A phenylalanine on the face of a helix, with an asparagine one turn away, was the most distinctive residue of the site. The target was the core-binding domain of the XerD-like tyrosine recombinase from Streptococcus mutans serotype c, and the binder was a 122-residue nanobody. All structures and binding outcomes were predicted in silico from a model of the interface, and none was measured.

Target sequence: MITFISKFLASKSLTLNSQKSYLYDLQQFAEIIGEEVTPNKLKLYEQSLADLKVSAKKRKISAVNQFLFFLY

Starting nanobody: AVQLQASGGGFVQPGGSLRLSCAASGFTISDYMMGWFRQAPGKEREFVSAIDSNVGITYYADSVKGRFTISRDNSKNTVYLQMNSLRAEDTATYYCAAAAIGLVRPEFVDYWGQGTQVTVSS

Numbering is sequential along each chain, not an antibody scheme, and residues are the nanobody's unless marked as the target's. In the starting design, which served as the first lead, M33, F47, Y59 and V104 surrounded target F69, while the G102 backbone hydrogen-bonded to target N65.

## Variant 1: D31E + I57L

D31E + I57L left the prediction essentially unchanged. In CDR1, the longer glutamate lost the salt bridge that D31 made with target K58, while in CDR2 leucine lay against target Q66 as isoleucine had. The bridge appeared dispensable, and neither edit was kept.

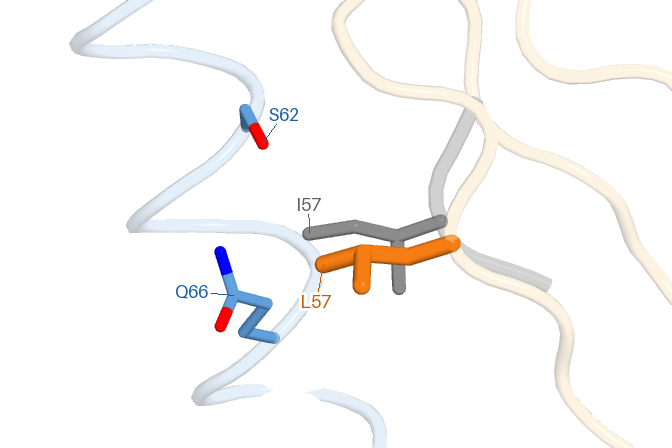
I57L beside target S62 and Q66, with the old side chain gray, the new one orange and target residues blue. In every panel, a dashed line is a polar contact in that particular model; a bond that most other predictions lack is treated as absent in the text.

## Variant 2: N54D + R105K

The predicted effect of N54D + R105K was neutral, and the lead stood. D54 in CDR2 added a salt bridge to target K58, but the S30 backbone lost its hydrogen bond to that lysine, possibly offsetting the gain. K105 in CDR3 preserved arginine's charge and its contact with target Y72.

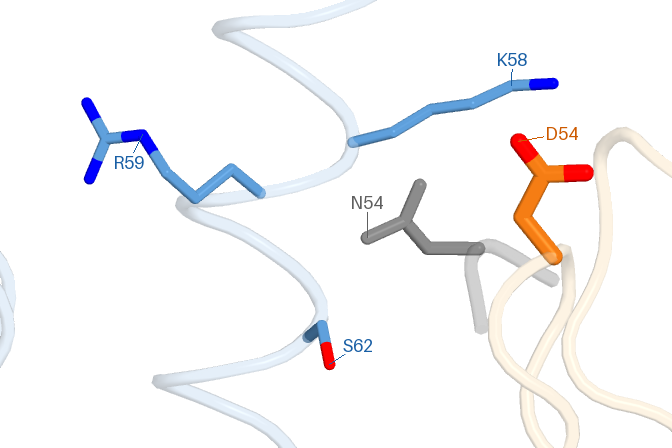
N54D with target K58, R59 and S62.

## Variant 3: Y32A + A100R

Y32A + A100R was neither favored nor disfavored, and was set aside. Position 32 in CDR1 had no stable target contact in either form. In CDR3, arginine replaced a glancing alanine contact with a salt bridge to target E46, but also approached target K57, where repulsion may have reduced the benefit.

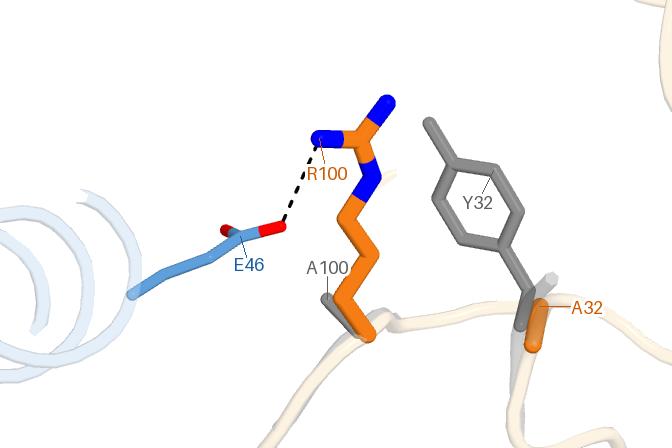
A100R and Y32A with target E46.

## Variant 4: N54D + A100L

N54D + A100L was slightly favored by the calculation and became the current lead. L100 rested against target E46, which alanine had only brushed, and its backbone hydrogen-bonded to target N65. Position 54 exchanged contact with target K58 for a faint one with target S62. Leucine seemed the likelier contributor, although the edits were not separated.

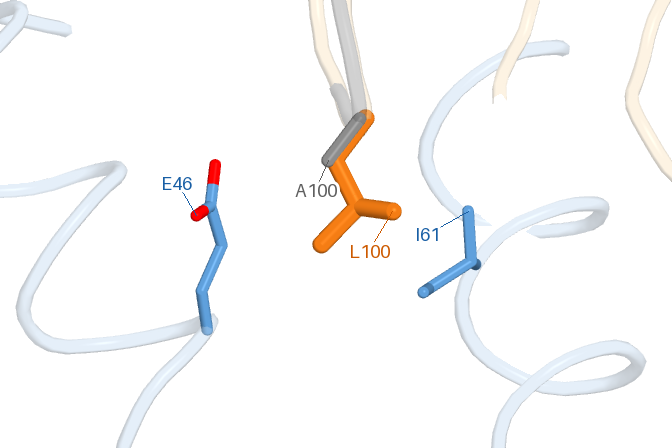
A100L with target E46 and I61.

## Variant 5: D54F + V104G

D54F + V104G made no appreciable difference to the prediction and was not kept. F54 spread across target K58, R59 and S62. Removing the CDR3 valine side chain sacrificed most of its contact with target F69 and Y72, although the G102 backbone gained a hydrogen bond to the latter. Gains and losses may have cancelled.

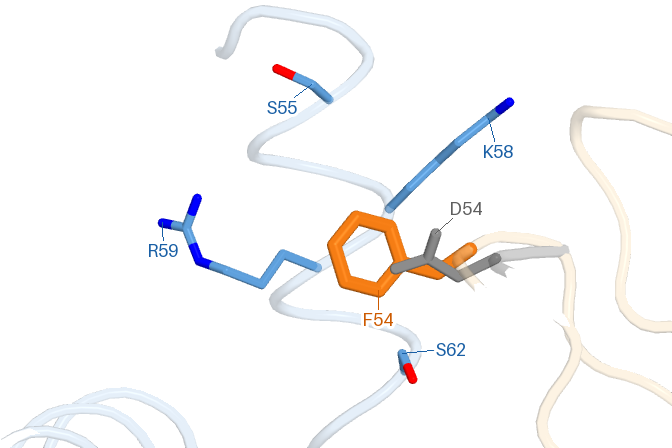
D54F with target S55, K58, R59 and S62.

## Variant 6: S53R + R105V

The calculation disfavored S53R + R105V. R53 in CDR2 reached farther than serine, meeting target I61 and bonding to the backbone of target K58, while V105 still touched target Y72. D54 gained a salt bridge to target K58, but S30 lost its bond there and D110 its bridge to target K43. The contacts did not reveal which edit was responsible.

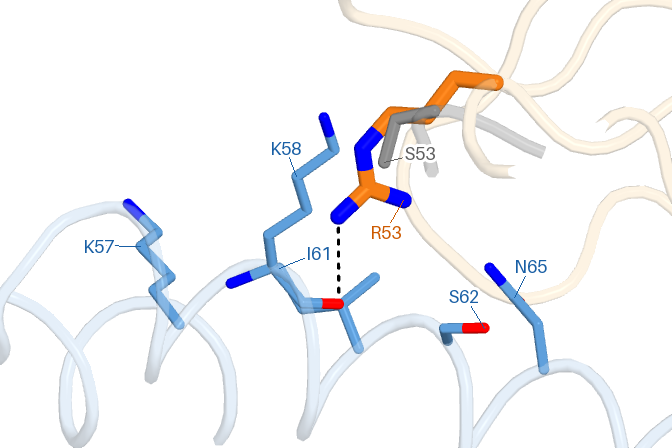
S53R with target K57, K58, I61, S62 and N65.

## Variant 7: G102Q

G102Q had a negative predicted effect. Glutamine at this CDR3 position still hydrogen-bonded to target N65 and added contacts with target L68 and F69. However, the neighboring backbone bond to target N65 passed from L100 to I101, I101 left target Y45, and D110 lost its salt bridge. The long side chain probably displaced the loop.

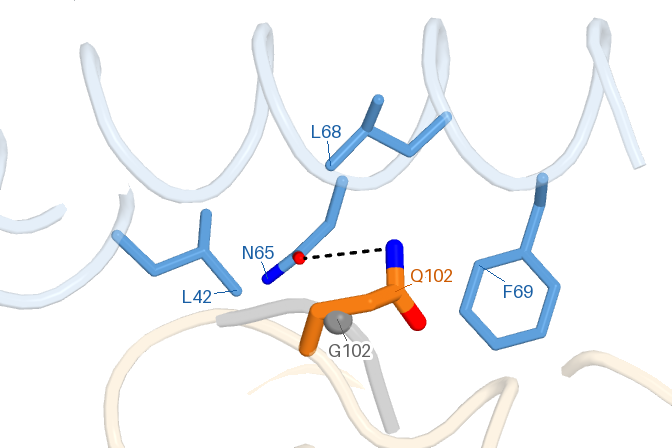
G102Q with target L42, N65, L68 and F69.

## Variant 8: M33L

M33L was disfavored by the calculation. Leucine in CDR1 touched target N65 and F69 just as methionine had, so the direct contacts did not explain the result. Elsewhere, S30 lost its bond to target K58. The flexible, unbranched methionine may simply have fitted better.

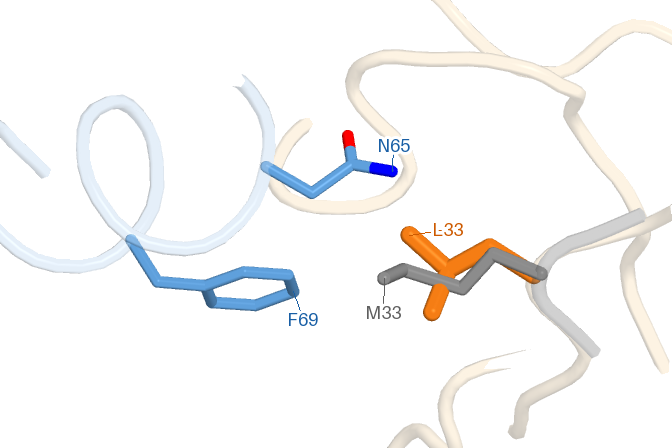
M33L with target N65 and F69.

## Variant 9: E107I + D110E

With E107I + D110E, the prediction stayed level and the lead was retained. Isoleucine made fuller contact with target P39, whereas E110 lost the salt bridge to target K43 and remained near the like-charged target E46. These CDR3 changes were either minor or mutually offsetting.

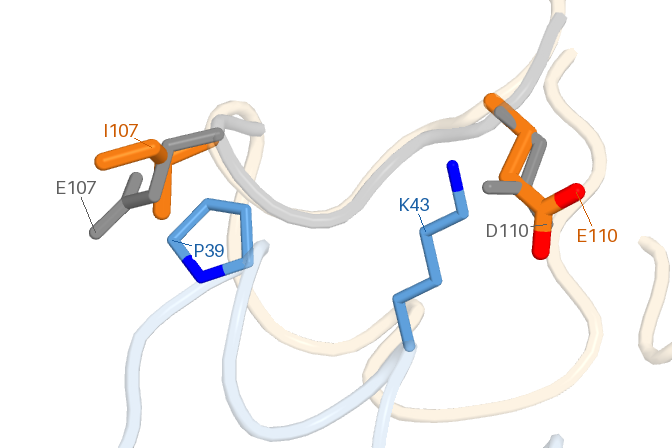
D110E and E107I with target P39 and K43.

## Variant 10: M33E + V55R

The predicted effect of M33E + V55R was negative. E33 hydrogen-bonded to target N65 but gave up methionine's contact with target F69, and L100 lost its backbone bond. R55 in CDR2 only grazed the target, where valine had made no lasting contact. A carboxylate was plausibly a poor neighbor for the aromatic ring, though its effect was not isolated.

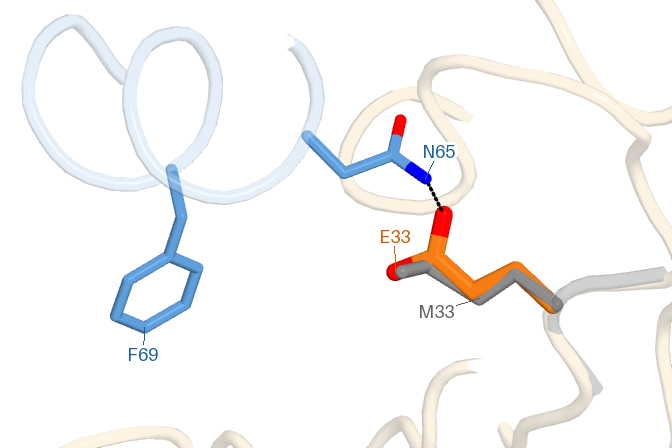
M33E with target N65 and F69.

## Variant 11: G102S

G102S was favored by the calculation and became the current lead. Serine hydrogen-bonded to target N65 in place of the glycine backbone, and I101 took over the backbone bond from L100. Y59 in CDR2 also gained contact with target N65 and a bond to the backbone of target Q66. A small hydroxyl side chain apparently satisfied the asparagine without the bulk of glutamine.

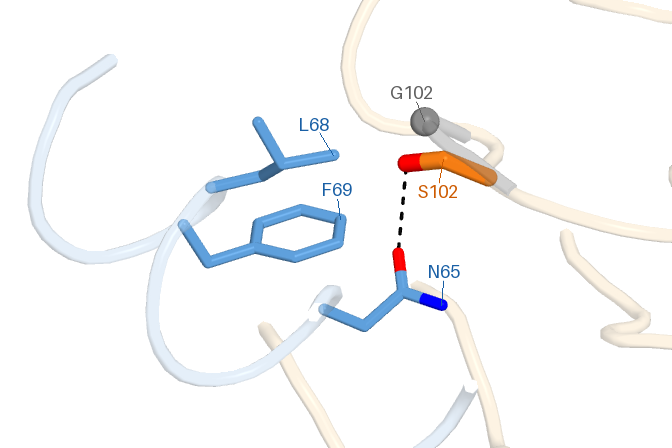
G102S with target N65, L68 and F69.

## Variant 12: I101F + S102L

I101F + S102L was strongly disfavored. F101 reached target L42 and V64 but lost contact with target E46 and its backbone bond to target N65. L102 leaned on target L68 and Y72, bonding to the asparagine only through its backbone, and Y59 lost its recent gains. The larger side chains, singly or together, probably disturbed this polar network.

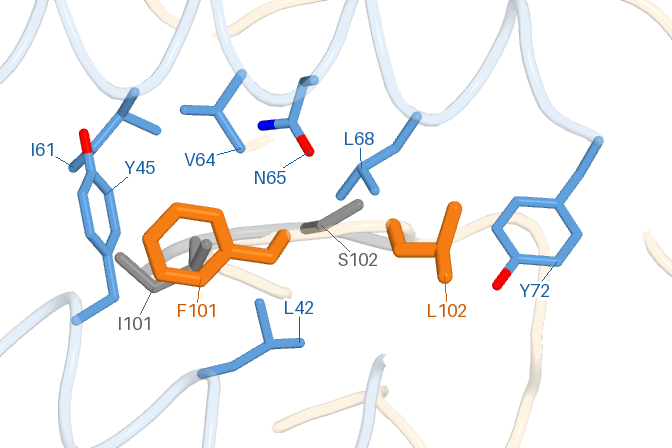
I101F and S102L with target L42, Y45, I61, V64, N65, L68 and Y72.

## Variant 13: S102I

S102I alone had a large negative predicted effect. Isoleucine traded serine's hydrogen bond to target N65 for contact with target L68 and Y72, and I101 shifted from target Y45 and I61 toward target L42. Together with the glutamine and leucine variants, this suggested that added packing could not compensate for bulk at position 102.

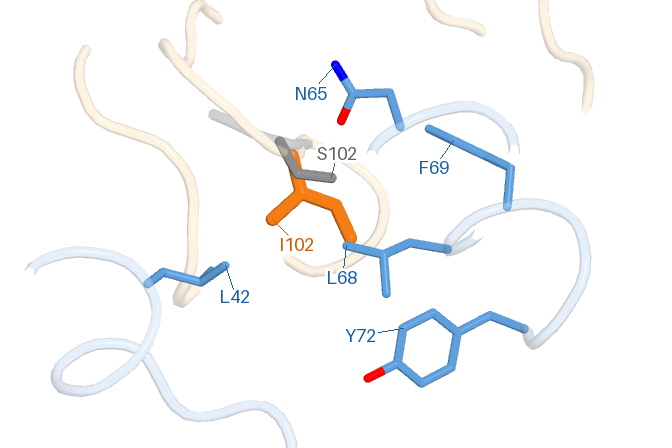
S102I with target L42, N65, L68, F69 and Y72.

## Variant 14: S30D + I57N

The calculation was indifferent to S30D + I57N, which was not carried forward. D30 in CDR1 kept the bond to target K58, as expected for an interaction made by the backbone. N57 replaced packing against target Q66 with a hydrogen bond to target S62, apparently an even exchange.

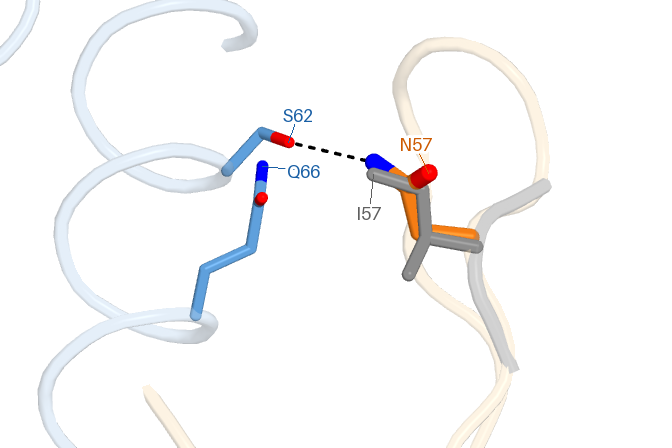
I57N with target S62 and Q66.

## Variant 15: Y59T

Y59T was heavily disfavored by the calculation. Tyrosine had spanned target N65, Q66 and F69 and bonded to the target backbone, whereas the short threonine retained only the phenylalanine contact. M33, I57 and I101 also lost interactions with these residues, suggesting that the ring organized its neighbors as well.

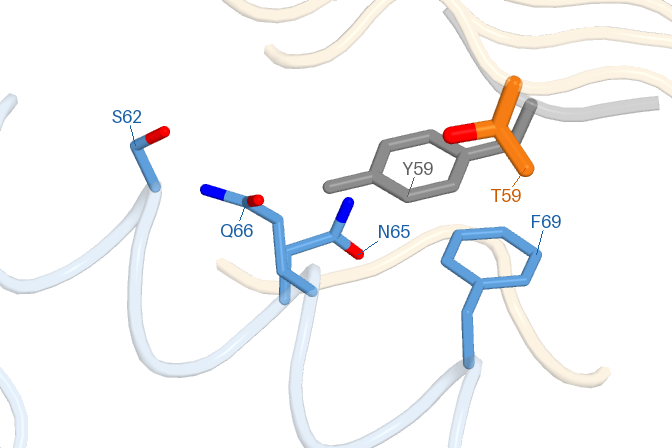
Y59T with target S62, N65, Q66 and F69.

## Variant 16: D31I

D31I was neutral in the prediction, leaving the lead in place. Isoleucine gave up the salt bridge to target K58 and only skimmed target V54, while the S53 backbone picked up a bond to the lysine. As with D31E, the bridge seemed to contribute little, which is common for ion pairs exposed to water.

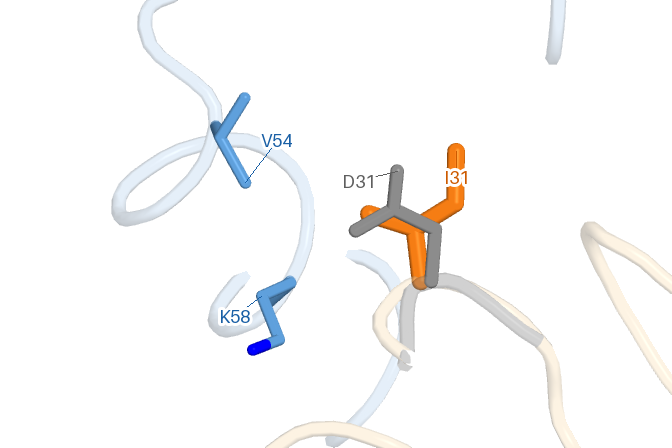
D31I with target V54 and K58.

## Variant 17: I57N + R105K

I57N + R105K produced no clear predicted change and was not adopted. N57 again swapped contact with target Q66 for a hydrogen bond to target S62, and K105 stayed against target Y72. Both edits had now been tolerated in different pairings.

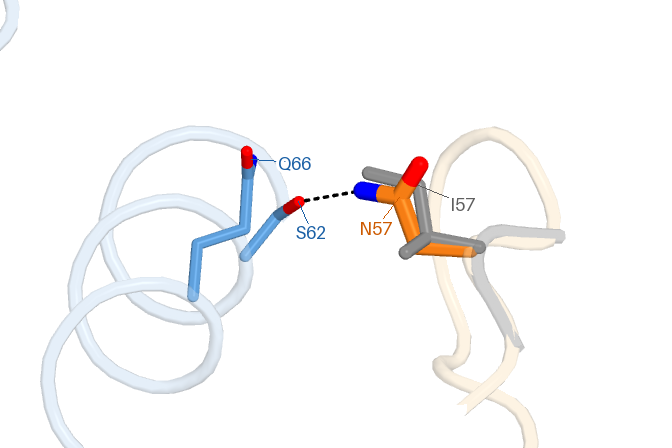
I57N beside target S62 and Q66.

## Variant 18: V55G + L100R

The predicted effect of V55G + L100R was slightly positive, making it the current lead. R100 kept leucine's contact with target E46 and added a salt bridge, despite the nearby target K57. Position 55 still made no stable contact, while D52 lost its bond to target S62 and D54 its contact with target K58. The new bridge may have helped, but R100 had also appeared in neutral variant 3, so G55 or the altered background could have mattered.

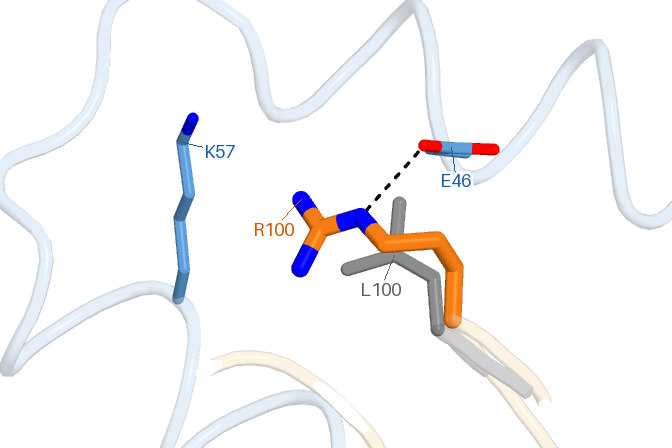
L100R with target E46 and K57.

## Variant 19: V104G

On its own, V104G was strongly disfavored. Valine had covered target L68, F69 and Y72, whereas glycine scarcely reached the phenylalanine, and Y59 lost its bond to the backbone of target Q66. Uncovering this hydrophobic patch was the likely cost. In variant 5, F54 or the more flexible G102 may have compensated for the same edit.

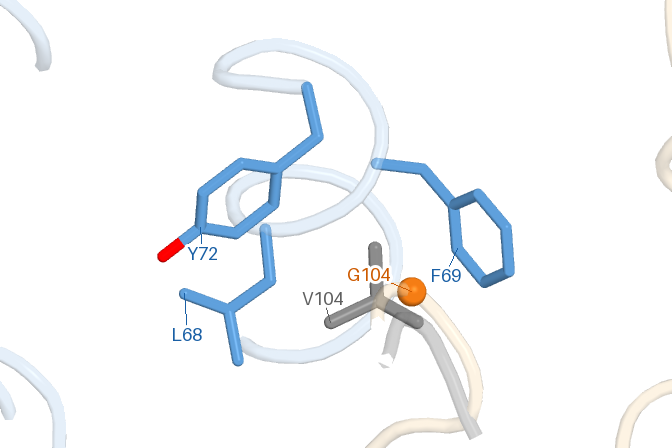
V104G with target L68, F69 and Y72.

## Final design and target preferences

Variant 18 was the best design overall, differing from the start by N54D + V55G + A100R + G102S. The calculation strongly favored it over the starting nanobody, although confidence in its predicted interface was moderate.

Final nanobody: AVQLQASGGGFVQPGGSLRLSCAASGFTISDYMMGWFRQAPGKEREFVSAIDSDGGITYYADSVKGRFTISRDNSKNTVYLQMNSLRAEDTATYYCAAARISLVRPEFVDYWGQGTQVTVSS

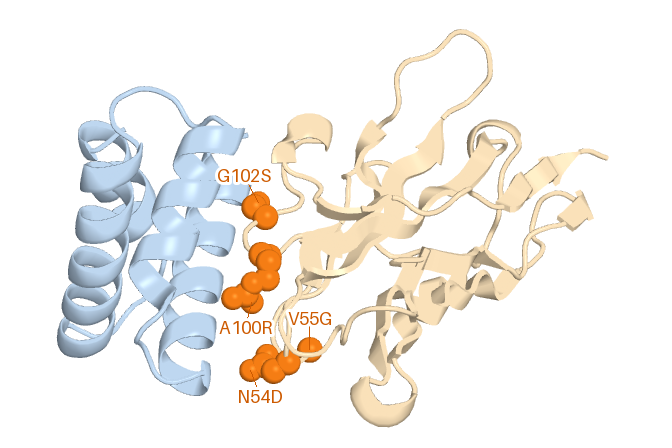
The final complex, with the target pale blue, the nanobody pale orange and side chains that differ from the start as orange spheres.

The predictions favored a binder that hydrogen-bonded to target N65 while covering the hydrophobic surface around target F69. Single edits gave the clearest support to a small, polar serine at 102, a tyrosine at 59, a nonpolar valine at 104 and methionine over leucine at 33. I101 and F108 extended the nonpolar contact, although their individual contributions were not tested. Leucine or arginine at 100, facing target E46, accompanied slight gains.

Positions 30, 31, 54, 57, 107 and 110 tolerated the substitutions tried, as did 105 with lysine, and salt bridges were an unreliable guide to the outcome. The predictions argued against bulk at 102, against shortening 59 or 104 once S102 was present and, less certainly, against an acidic side chain beside target F69.